# Mutating an antibody Fv against 5-hydroxyisourate hydrolase

Our target is a bacterial 5-hydroxyisourate hydrolase.

Here is its sequence: MSAITTHVLDTSRGRPAAGVAVLLETRIAGGGWRVVGRGTTDDDGRLRDLLPPDFALEEGSYRLTFDAASYFAAQGTKGFYPEVSVTFVVRDAGAHYHVPLLLSPYGYTTYRGS

And here is the starting Fv: VH: QVQLQESGPGLVKPSETLSLTCTVSGFGVFFFLGHWVRQAPGKGLEWLGVIYSPDVTYYNTPFTSRLTISVDTSKNQFSLKLSSVTAADTAVYYCARSQNTYIDHWGQGTLVTVSS VL: EIVLTQSPDFQSVTPKEKVTITCRASQSVSNILHWYQQKPDQSPKLLIKHASTLESGIPSRFSGSGSGTDFTLTINSLEAEDAATYYCQQGYSPKTTFGQGTKLEIK

Modelled complex:
């Protein structure tokens, strides 16, 4: 289980969002972003192994991006978001960070969970 | 309905540049790694390279000087250019995707013949 | 470079036999070794990921084992449709590699 995890719930259907592709990036010096992980949510809408096993988590800014358009297209539903990006700060490299997404076609909510 | 489709010229003259595009659907190209793999007639699979992001690529060592892989996220495509081709570059070219370490989807492949 | 050497290169097999194909890595790849099947004139298809995990939709007669440097693909009770070329692939390095392939033909 990696130091950064997520859980996607489809609030328009009241169930987990399986098959959502997710990208994790870290902010680098000079203002750009570097990809450090990729994953796809499982049947429970969870993604537990987003970072490589040997990844050294560091303090800084990270960004999760979710492929909302492909998810809703597979459901036959139009949505507002081509993707959803959530930027957050890691201040304690020894901690675990769970960043869920509550997703519907025209809205989302995110928070730091446990 | 994850799909990958190779497109490009089937015939390329020696010394010219082989150029192929992989158009993907059912997923955003930004979220996966794009691979190019080729197979000469009657031979095994030969990995050419992978693109992680617009700025991060890895190439099989013999191809480092001739191969460029690029991605266009706005078109949902990634591409291959192989310069200075010879008859030895005649092969079926596959695009493929991975998320981490294994390739889970392949294109149908396109035959490229290098001939005068 | 991580070299994968498969054995045998070719095997003529009878239906219902148990078939074993090996893949040896030139250095440890942990369990990050994957197996593909390629039928004539078709694209490769993922069979087994992470040495032993069967991909969804693949018949249970296929199994994989091993870790580190020595890996095995087993087809228990071969069927005629299993005539194909099989490749191992390591994803341990960003520069991935394939084995040279093992061709199975029906006698």
């Amino acid at each position: 289980m990696s130091a950064i995890t997520t859980h996607v719930l489809d609030t328009s259907r009241g169930r987990p969002a399986a098959g959502v592709a997710v990208l994790l990036e870290t902010r680098i010096a000079g203002g750009g972003w570097r990809v450090v992980g990729r994953g796809t949510t499982d049947d429970d809408g969870r993604l537990r192994d987003l970072l490589p096993p040997d990844f050294a988590l560091e303090e800084g800014s990270y960004r999760l991006t979710f492929d909302a358009a492909s998810y809703f297209a597979a459901q036959g539903t139009k949505g507002f978001y081509p993707e959803v990006s959530v930027t957050f700060v890691v201040r304690d490299a020894g901690a675990h960070y769970h960043v869920p997404l509550l997703l519907s076609p025209y809205g989302y909510t995110t928070y730091r969970g446990s | 309905q994850v799909q990958l489709q190779e497109s490009g010229p089937g015939l390329v003259k020696p010394s010219e540049t082989l150029s192929l595009t992989c158009t993907v659907s059912g997923f955003g190209v930004f979220f996966f790694l794009g691979h190019w793999v080729r197979q000469a007639p009657g031979k095994g699979l030969e990995w050419l390279g992978v693109i992680y992001s617009p700025d991060v690529t890895y190439y099989n060592t013999p191809f480092t000087s001739r191969l460029t892989i690029s991605v266009d996220t706005s078109k949902n495509q990634f591409s291959l250019k192989l310069s200075s081709v010879t008859a030895a570059d005649t092969a079926v070219y596959y695009c493929a995707r991975s998320q981490n370490t294994y390739i889970d989807h392949w294109g149908q492949g396109t035959l490229v013949t290098v001939s005068s | 470079e991580i070299v994968l050497t498969q054995s045998p290169d070719f095997q003529s097999v009878t239906p219902k036999e148990k078939v074993t194909i090996t893949c040896r890595a030139s250095q440890s790849v942990s369990n990050i070794l994957h197996w593909y099947q390629q039928k004539p004139d078709q694209s490769p298809k993922l069979l087994i990921k992470h040495a032993s995990t069967l991909e969804s939709g693949i018949p249970s007669r296929f199994s994989g084992s091993g870790s580190g440097t020595d890996f095995t693909l087993t087809i228990n009770s071969l069927e005629a449709e299993d005539a194909a070329t099989y490749y191992c692939q390591q994803g341990y390095s960003p520069k991935t590699t394939f084995g040279q392939g093992t061709k199975l033909e029906i006698k």

Every structure and binding effect here is a model's prediction, so experiments could tell a different story.

## N to K at position H:100

We begin with N to K at position H:100, where H: marks the binder's heavy chain, L: its light chain, and numbering is sequential. The predicted effect on binding is strongly favorable.

H:N100 only grazes target R38. The lysine hydrogen bonds to the backbone of target R38 and D49 and forms a salt bridge with D49. Its reach and positive charge plausibly suit this acidic spot. Elsewhere, H:Y52 gains packing on target V35, while H:Q99 loses packing on target T40. This mutant becomes our working design, the reference for comparison.

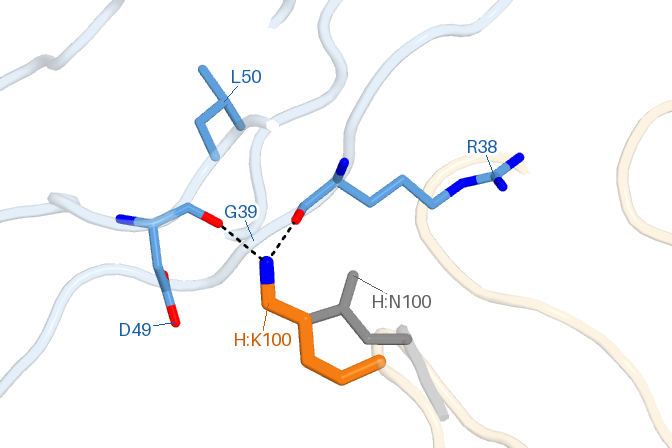
N to K at position H:100, with the old side chain gray, the new one orange, and target R38, G39, D49 and L50 blue. In every panel, a dashed line is a polar contact in that particular model; the text counts only contacts that most of the models share.

## L to M at position H:33

With L to M installed at position H:33, we expect a superior binder.

In CDR-H1, leucine rests against target R38, whereas methionine hardly meets it. Meanwhile, H:Y52 gains a hydrogen bond to the backbone of target V35. Perhaps the flexible, unbranched methionine eases crowding around the arginine. We carry it forward.

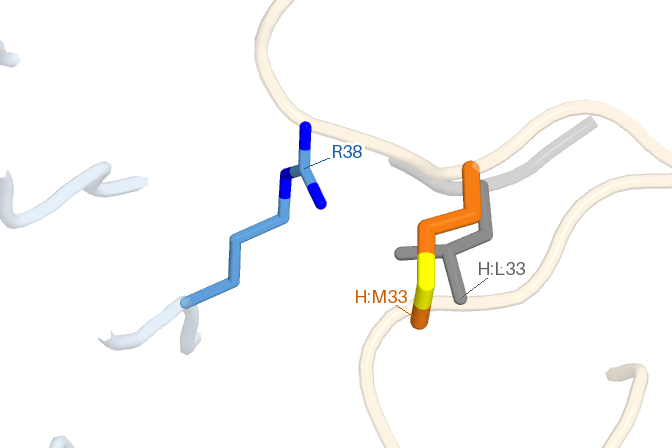
L to M at position H:33, beside target R38.

## F to W at position H:30

F to W at position H:30 likely leaves predicted binding about as tight as the working design's.

Both rings lie against target L23, and the backbone hydrogen bond to target R38 persists. Tryptophan also reaches target T65, but that extra surface brings no evident benefit. We keep phenylalanine.

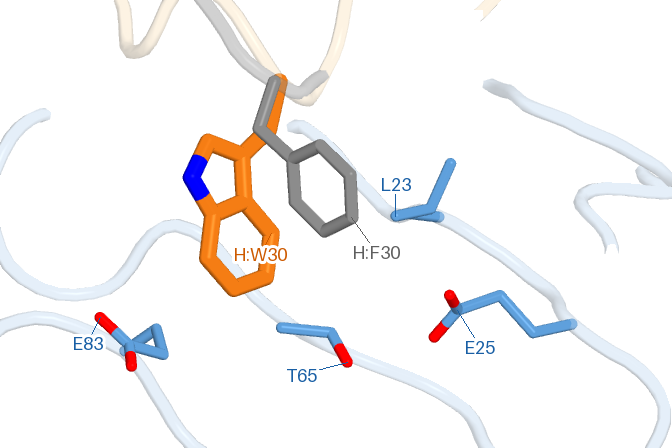
F to W at position H:30, with target L23, E25, T65 and E83.

## Y to E at position H:52

For Y to E at position H:52, the computed effect is roughly null.

This CDR-H2 tyrosine leans on target V35 and hydrogen bonds to its backbone. Glutamate gives that up but retains the backbone hydrogen bond to target R38. The ring's contacts therefore look dispensable. The working design stays unchanged.

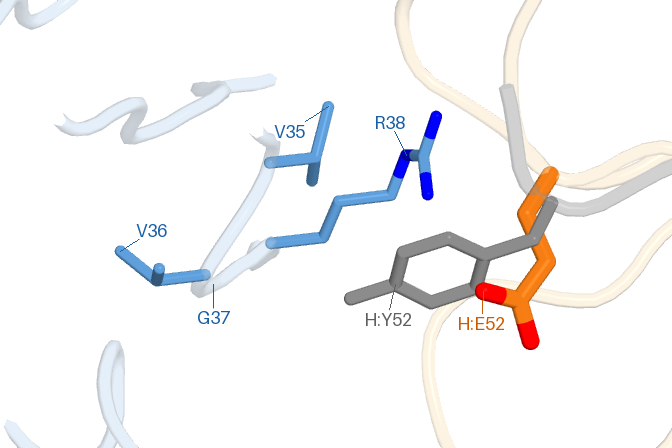
Y to E at position H:52, along target V35 through R38.

## Q to Y at position H:99

With Q to Y at position H:99, the binder is predicted to be far inferior.

Consider what glutamine does from CDR-H3. It lies against target R38 and G39, and hydrogen bonds to the backbone of G39 and T40 and to the T40 side chain. Tyrosine packs against target G39 and T40, but of those bonds it keeps only the one to the T40 backbone. H:Y52 also loses its bond to target V35. An amide can donate and accept at separate atoms, and ring packing seems a poor substitute. Glutamine stays.

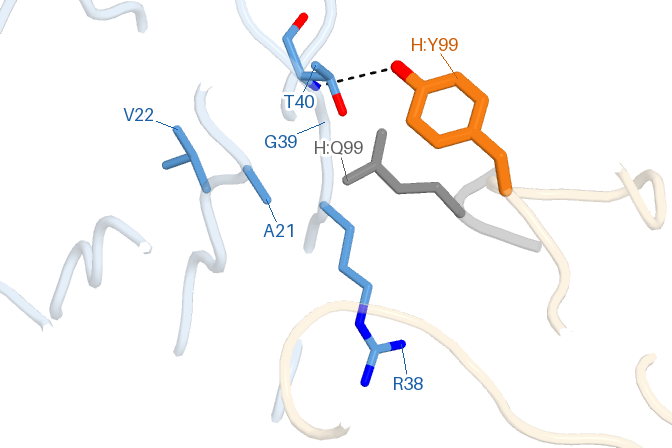
Q to Y at position H:99, facing target R38, G39 and T40.

## M to Y at position H:33

M to Y at position H:33 makes a much looser binder than the working design, according to the model.

Tyrosine presses against target R38, while H:Y52 loses both its packing and its hydrogen bond at target V35. Notice that leucine also leans on this arginine and also trails methionine. We can infer that bulk here disturbs the neighboring fit, and we retain methionine.

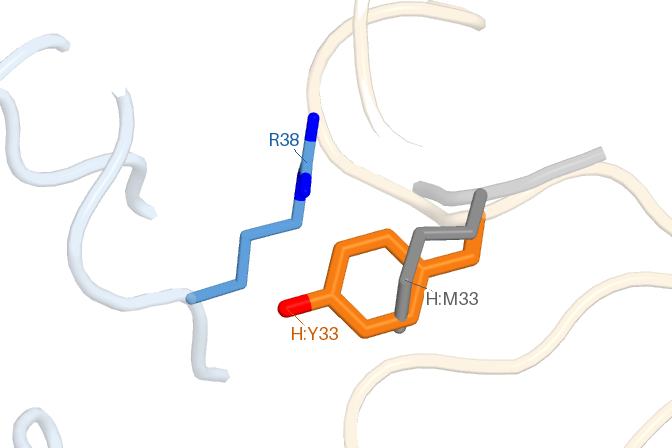
M to Y at position H:33, next to target R38.

## Q to H at position H:99

The prediction for Q to H at position H:99 is strongly unfavorable.

Histidine keeps only the packing against target G39. All of glutamine's hydrogen bonds disappear, as does the bond from H:Y52 to target V35. Polarity alone is apparently insufficient: a rigid ring may be unable to put its donors and acceptors where the target strand needs them. We set this mutant aside.

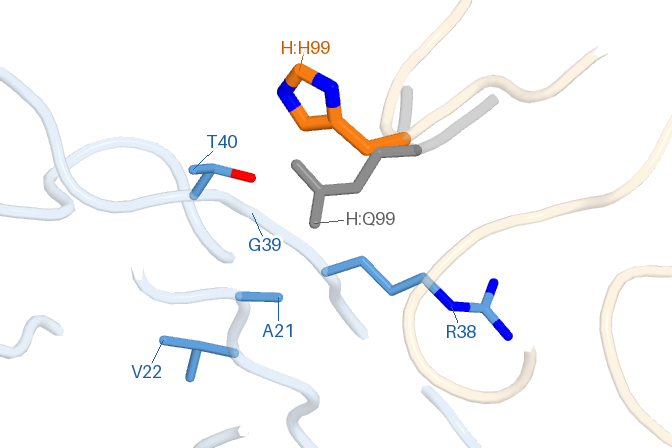
Q to H at position H:99, near target R38, G39 and T40.

## F to Q at position H:31

With F to Q installed at position H:31, we expect a greatly inferior binder.

Phenylalanine nestles against target A21, V22, L23, T65, F66 and D67, a surface made mostly of strands, and has a backbone hydrogen bond to target R38. The mutant cannot be placed reliably, so its contacts are unknown. Presumably a flexible, polar side chain cannot cover this patch as a broad hydrophobic ring does. We keep the ring.

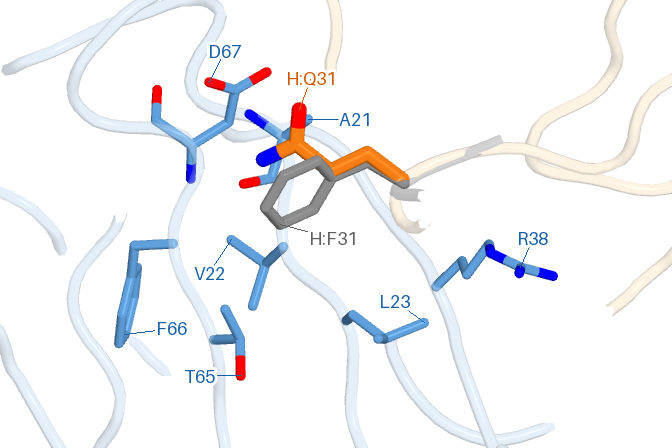
F to Q at position H:31, overlaid on the working design's pose, with target A21 through L23, R38, and T65 through D67.

## Q to W at position H:99

Q to W at position H:99 likely makes binding far looser, by the model's estimate.

No trustworthy arrangement of the complex emerges. The bulky indole probably cannot reproduce glutamine's bonds to target G39 and T40, a reading that fits tyrosine and histidine too. The working design stands.

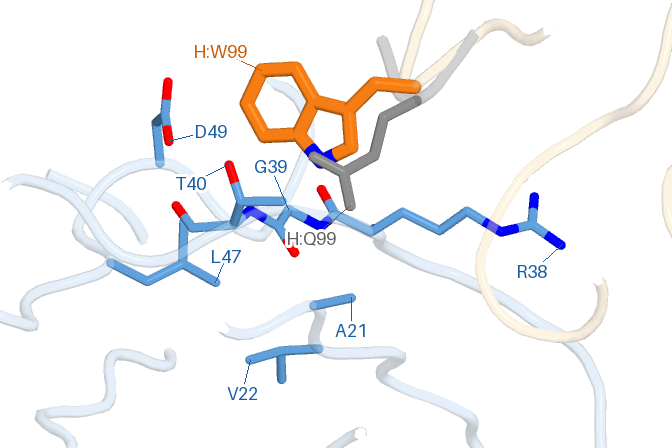
Q to W at position H:99, among target residues including R38, G39, T40 and D49.

## K to Q at position H:100

For K to Q at position H:100, the modelled effect is strongly unfavorable.

This is a useful comparison, because glutamine still hydrogen bonds to the backbone of target R38 and D49. What goes missing is the salt bridge to D49. With neutral asparagine and glutamine both far behind lysine, charge looks like the deciding feature. Lysine stays.

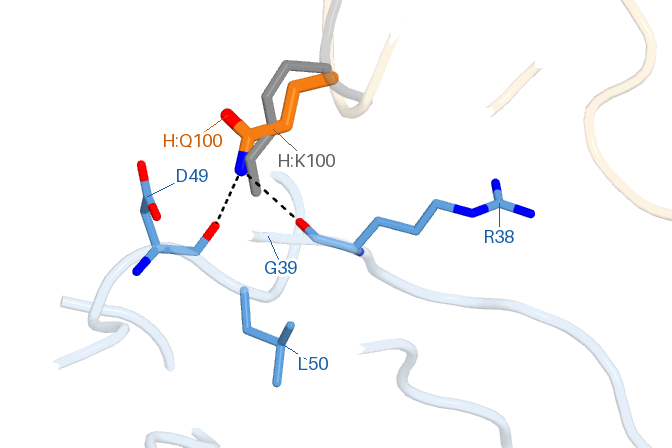
K to Q at position H:100, with target R38, G39, D49 and L50.

## F to H at position H:31

With F to H at position H:31, the predicted binder is far inferior.

As with glutamine, the model cannot settle on how the partners meet. Histidine is aromatic, but smaller and more polar than phenylalanine, which suggests that the patch around target L23 and F66 needs hydrophobic surface. We leave this mutation behind.

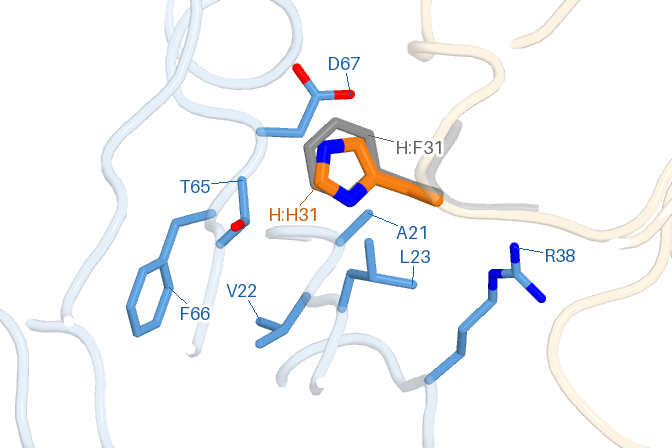
F to H at position H:31, overlaid on the working design's pose, with target A21 through L23, R38, and T65 through D67.

## Y to D at position H:52

Y to D at position H:52 makes computed binding neither appreciably tighter nor looser.

Aspartate gives up the contacts with target V35, keeps the backbone hydrogen bond to target R38, and adds a salt bridge to that arginine. So a new charge pair need not help, possibly because stripping water from the charges offsets their attraction. We stay with tyrosine.

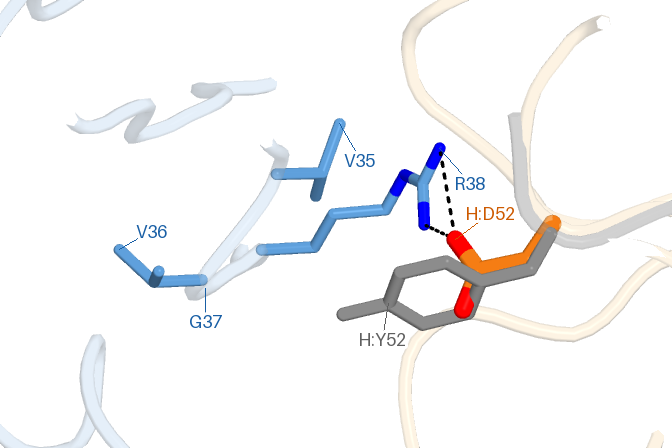
Y to D at position H:52, along target V35 through R38.

## G to A at position H:26

G to A at position H:26 has an unfavorable predicted effect.

Either residue merely brushes S70, in a target helix, although the mutant loses the bond from H:Y52 to target V35. The local contacts do not explain the result. Glycine may permit a loop shape that alanine resists, and we keep it.

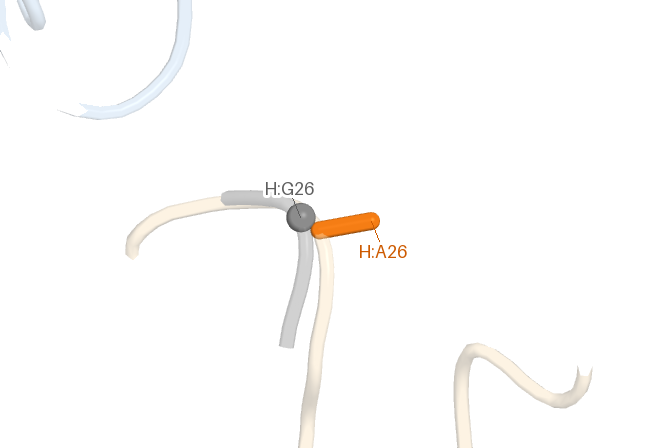
G to A at position H:26, with no target residue close enough to draw.

## F to V at position H:27

With F to V installed at position H:27, we expect an inferior binder.

Phenylalanine only skims target D67 and S70, and valine skims these plus target A21. The losses come elsewhere: H:F31's backbone hydrogen bond to target R38, H:F32's packing on target A21, and H:Q99's packing on target R38. The large ring may therefore brace the binding loops, and it stays in the working design.

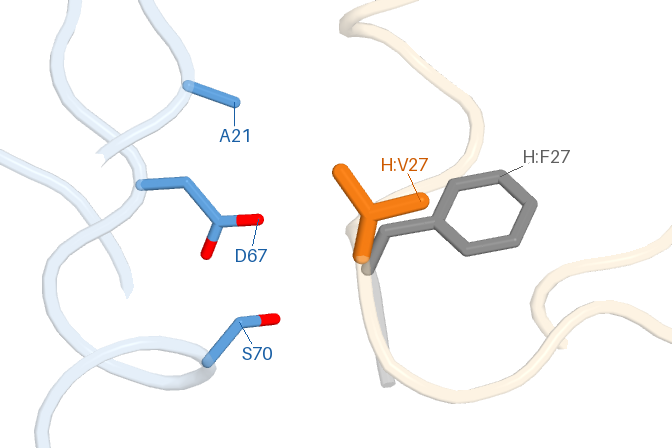
F to V at position H:27, near target A21, D67 and S70.

## F to Y at position H:32

F to Y at position H:32 likely leaves modelled binding about where it is.

Both rings sit against target A21, and the added hydroxyl finds no new bonding partner on the target. It appears to be tolerated without contributing, so we keep phenylalanine.

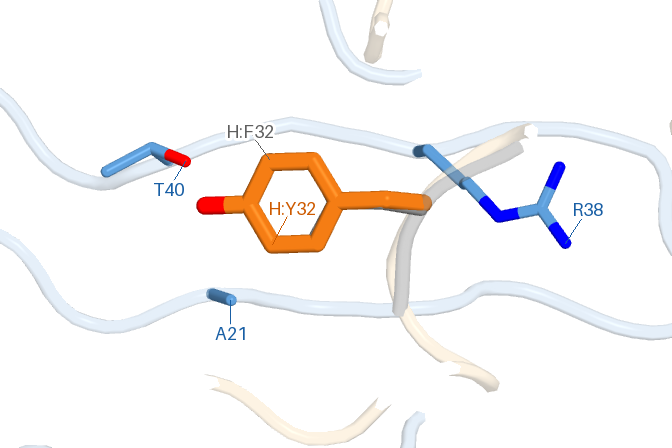
F to Y at position H:32, with target A21, R38 and T40.

## F to L at position H:30

For F to L at position H:30, the predicted effect is favorable.

Leucine gives up the packing against target L23 while preserving the backbone hydrogen bond to target R38. Those contacts do not account for the gain. Since tryptophan's added packing brings nothing either, ring contact seems unimportant here, and a smaller side chain may let the loop settle more comfortably. Leucine joins the working design.

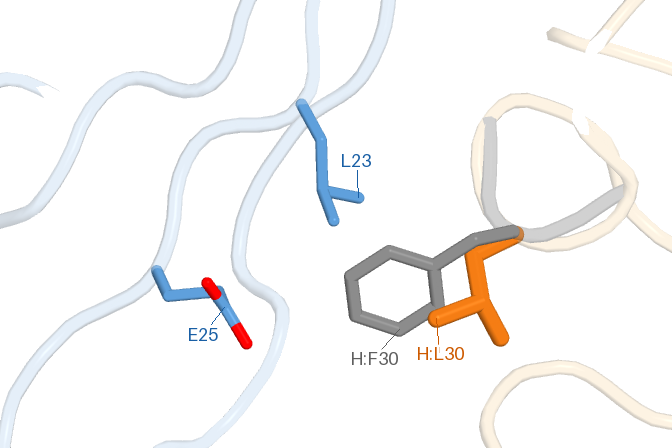
F to L at position H:30, beside target L23 and E25.

## The design with H:L30, H:M33 and H:K100

Our best design combines N to K at position H:100, L to M at position H:33, and F to L at position H:30. It is predicted to bind far better than the start, with a confidently modelled interface.

Here is its sequence: VH: QVQLQESGPGLVKPSETLSLTCTVSGFGVLFFMGHWVRQAPGKGLEWLGVIYSPDVTYYNTPFTSRLTISVDTSKNQFSLKLSSVTAADTAVYYCARSQKTYIDHWGQGTLVTVSS VL: EIVLTQSPDFQSVTPKEKVTITCRASQSVSNILHWYQQKPDQSPKLLIKHASTLESGIPSRFSGSGSGTDFTLTINSLEAEDAATYYCQQGYSPKTTFGQGTKLEIK

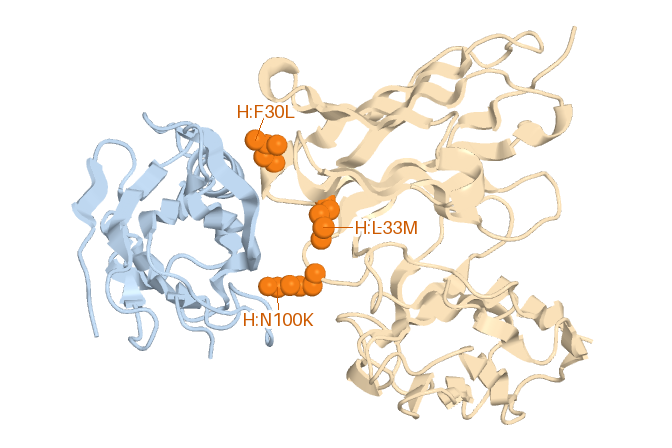
The whole final complex, with the target pale blue, the binder pale orange, and side chains that differ from the start as orange spheres.

So what does this target want? The predictions favor a heavy-chain interface built on hydrophobic phenylalanine at H:31, covering the patch around target L23 and F66; glutamine at H:99, hydrogen bonding to target G39 and T40; and positively charged lysine at H:100, paired with target D49.

Around that core, they favor leucine at H:30, flexible methionine at H:33, and keeping H:G26 and H:F27, possibly for loop shape. H:52 tolerates acidic side chains, and H:32 accepts tyrosine. They steer us away from polar replacements at H:31, rings at H:99, neutral amides at H:100, and tyrosine's bulk at H:33.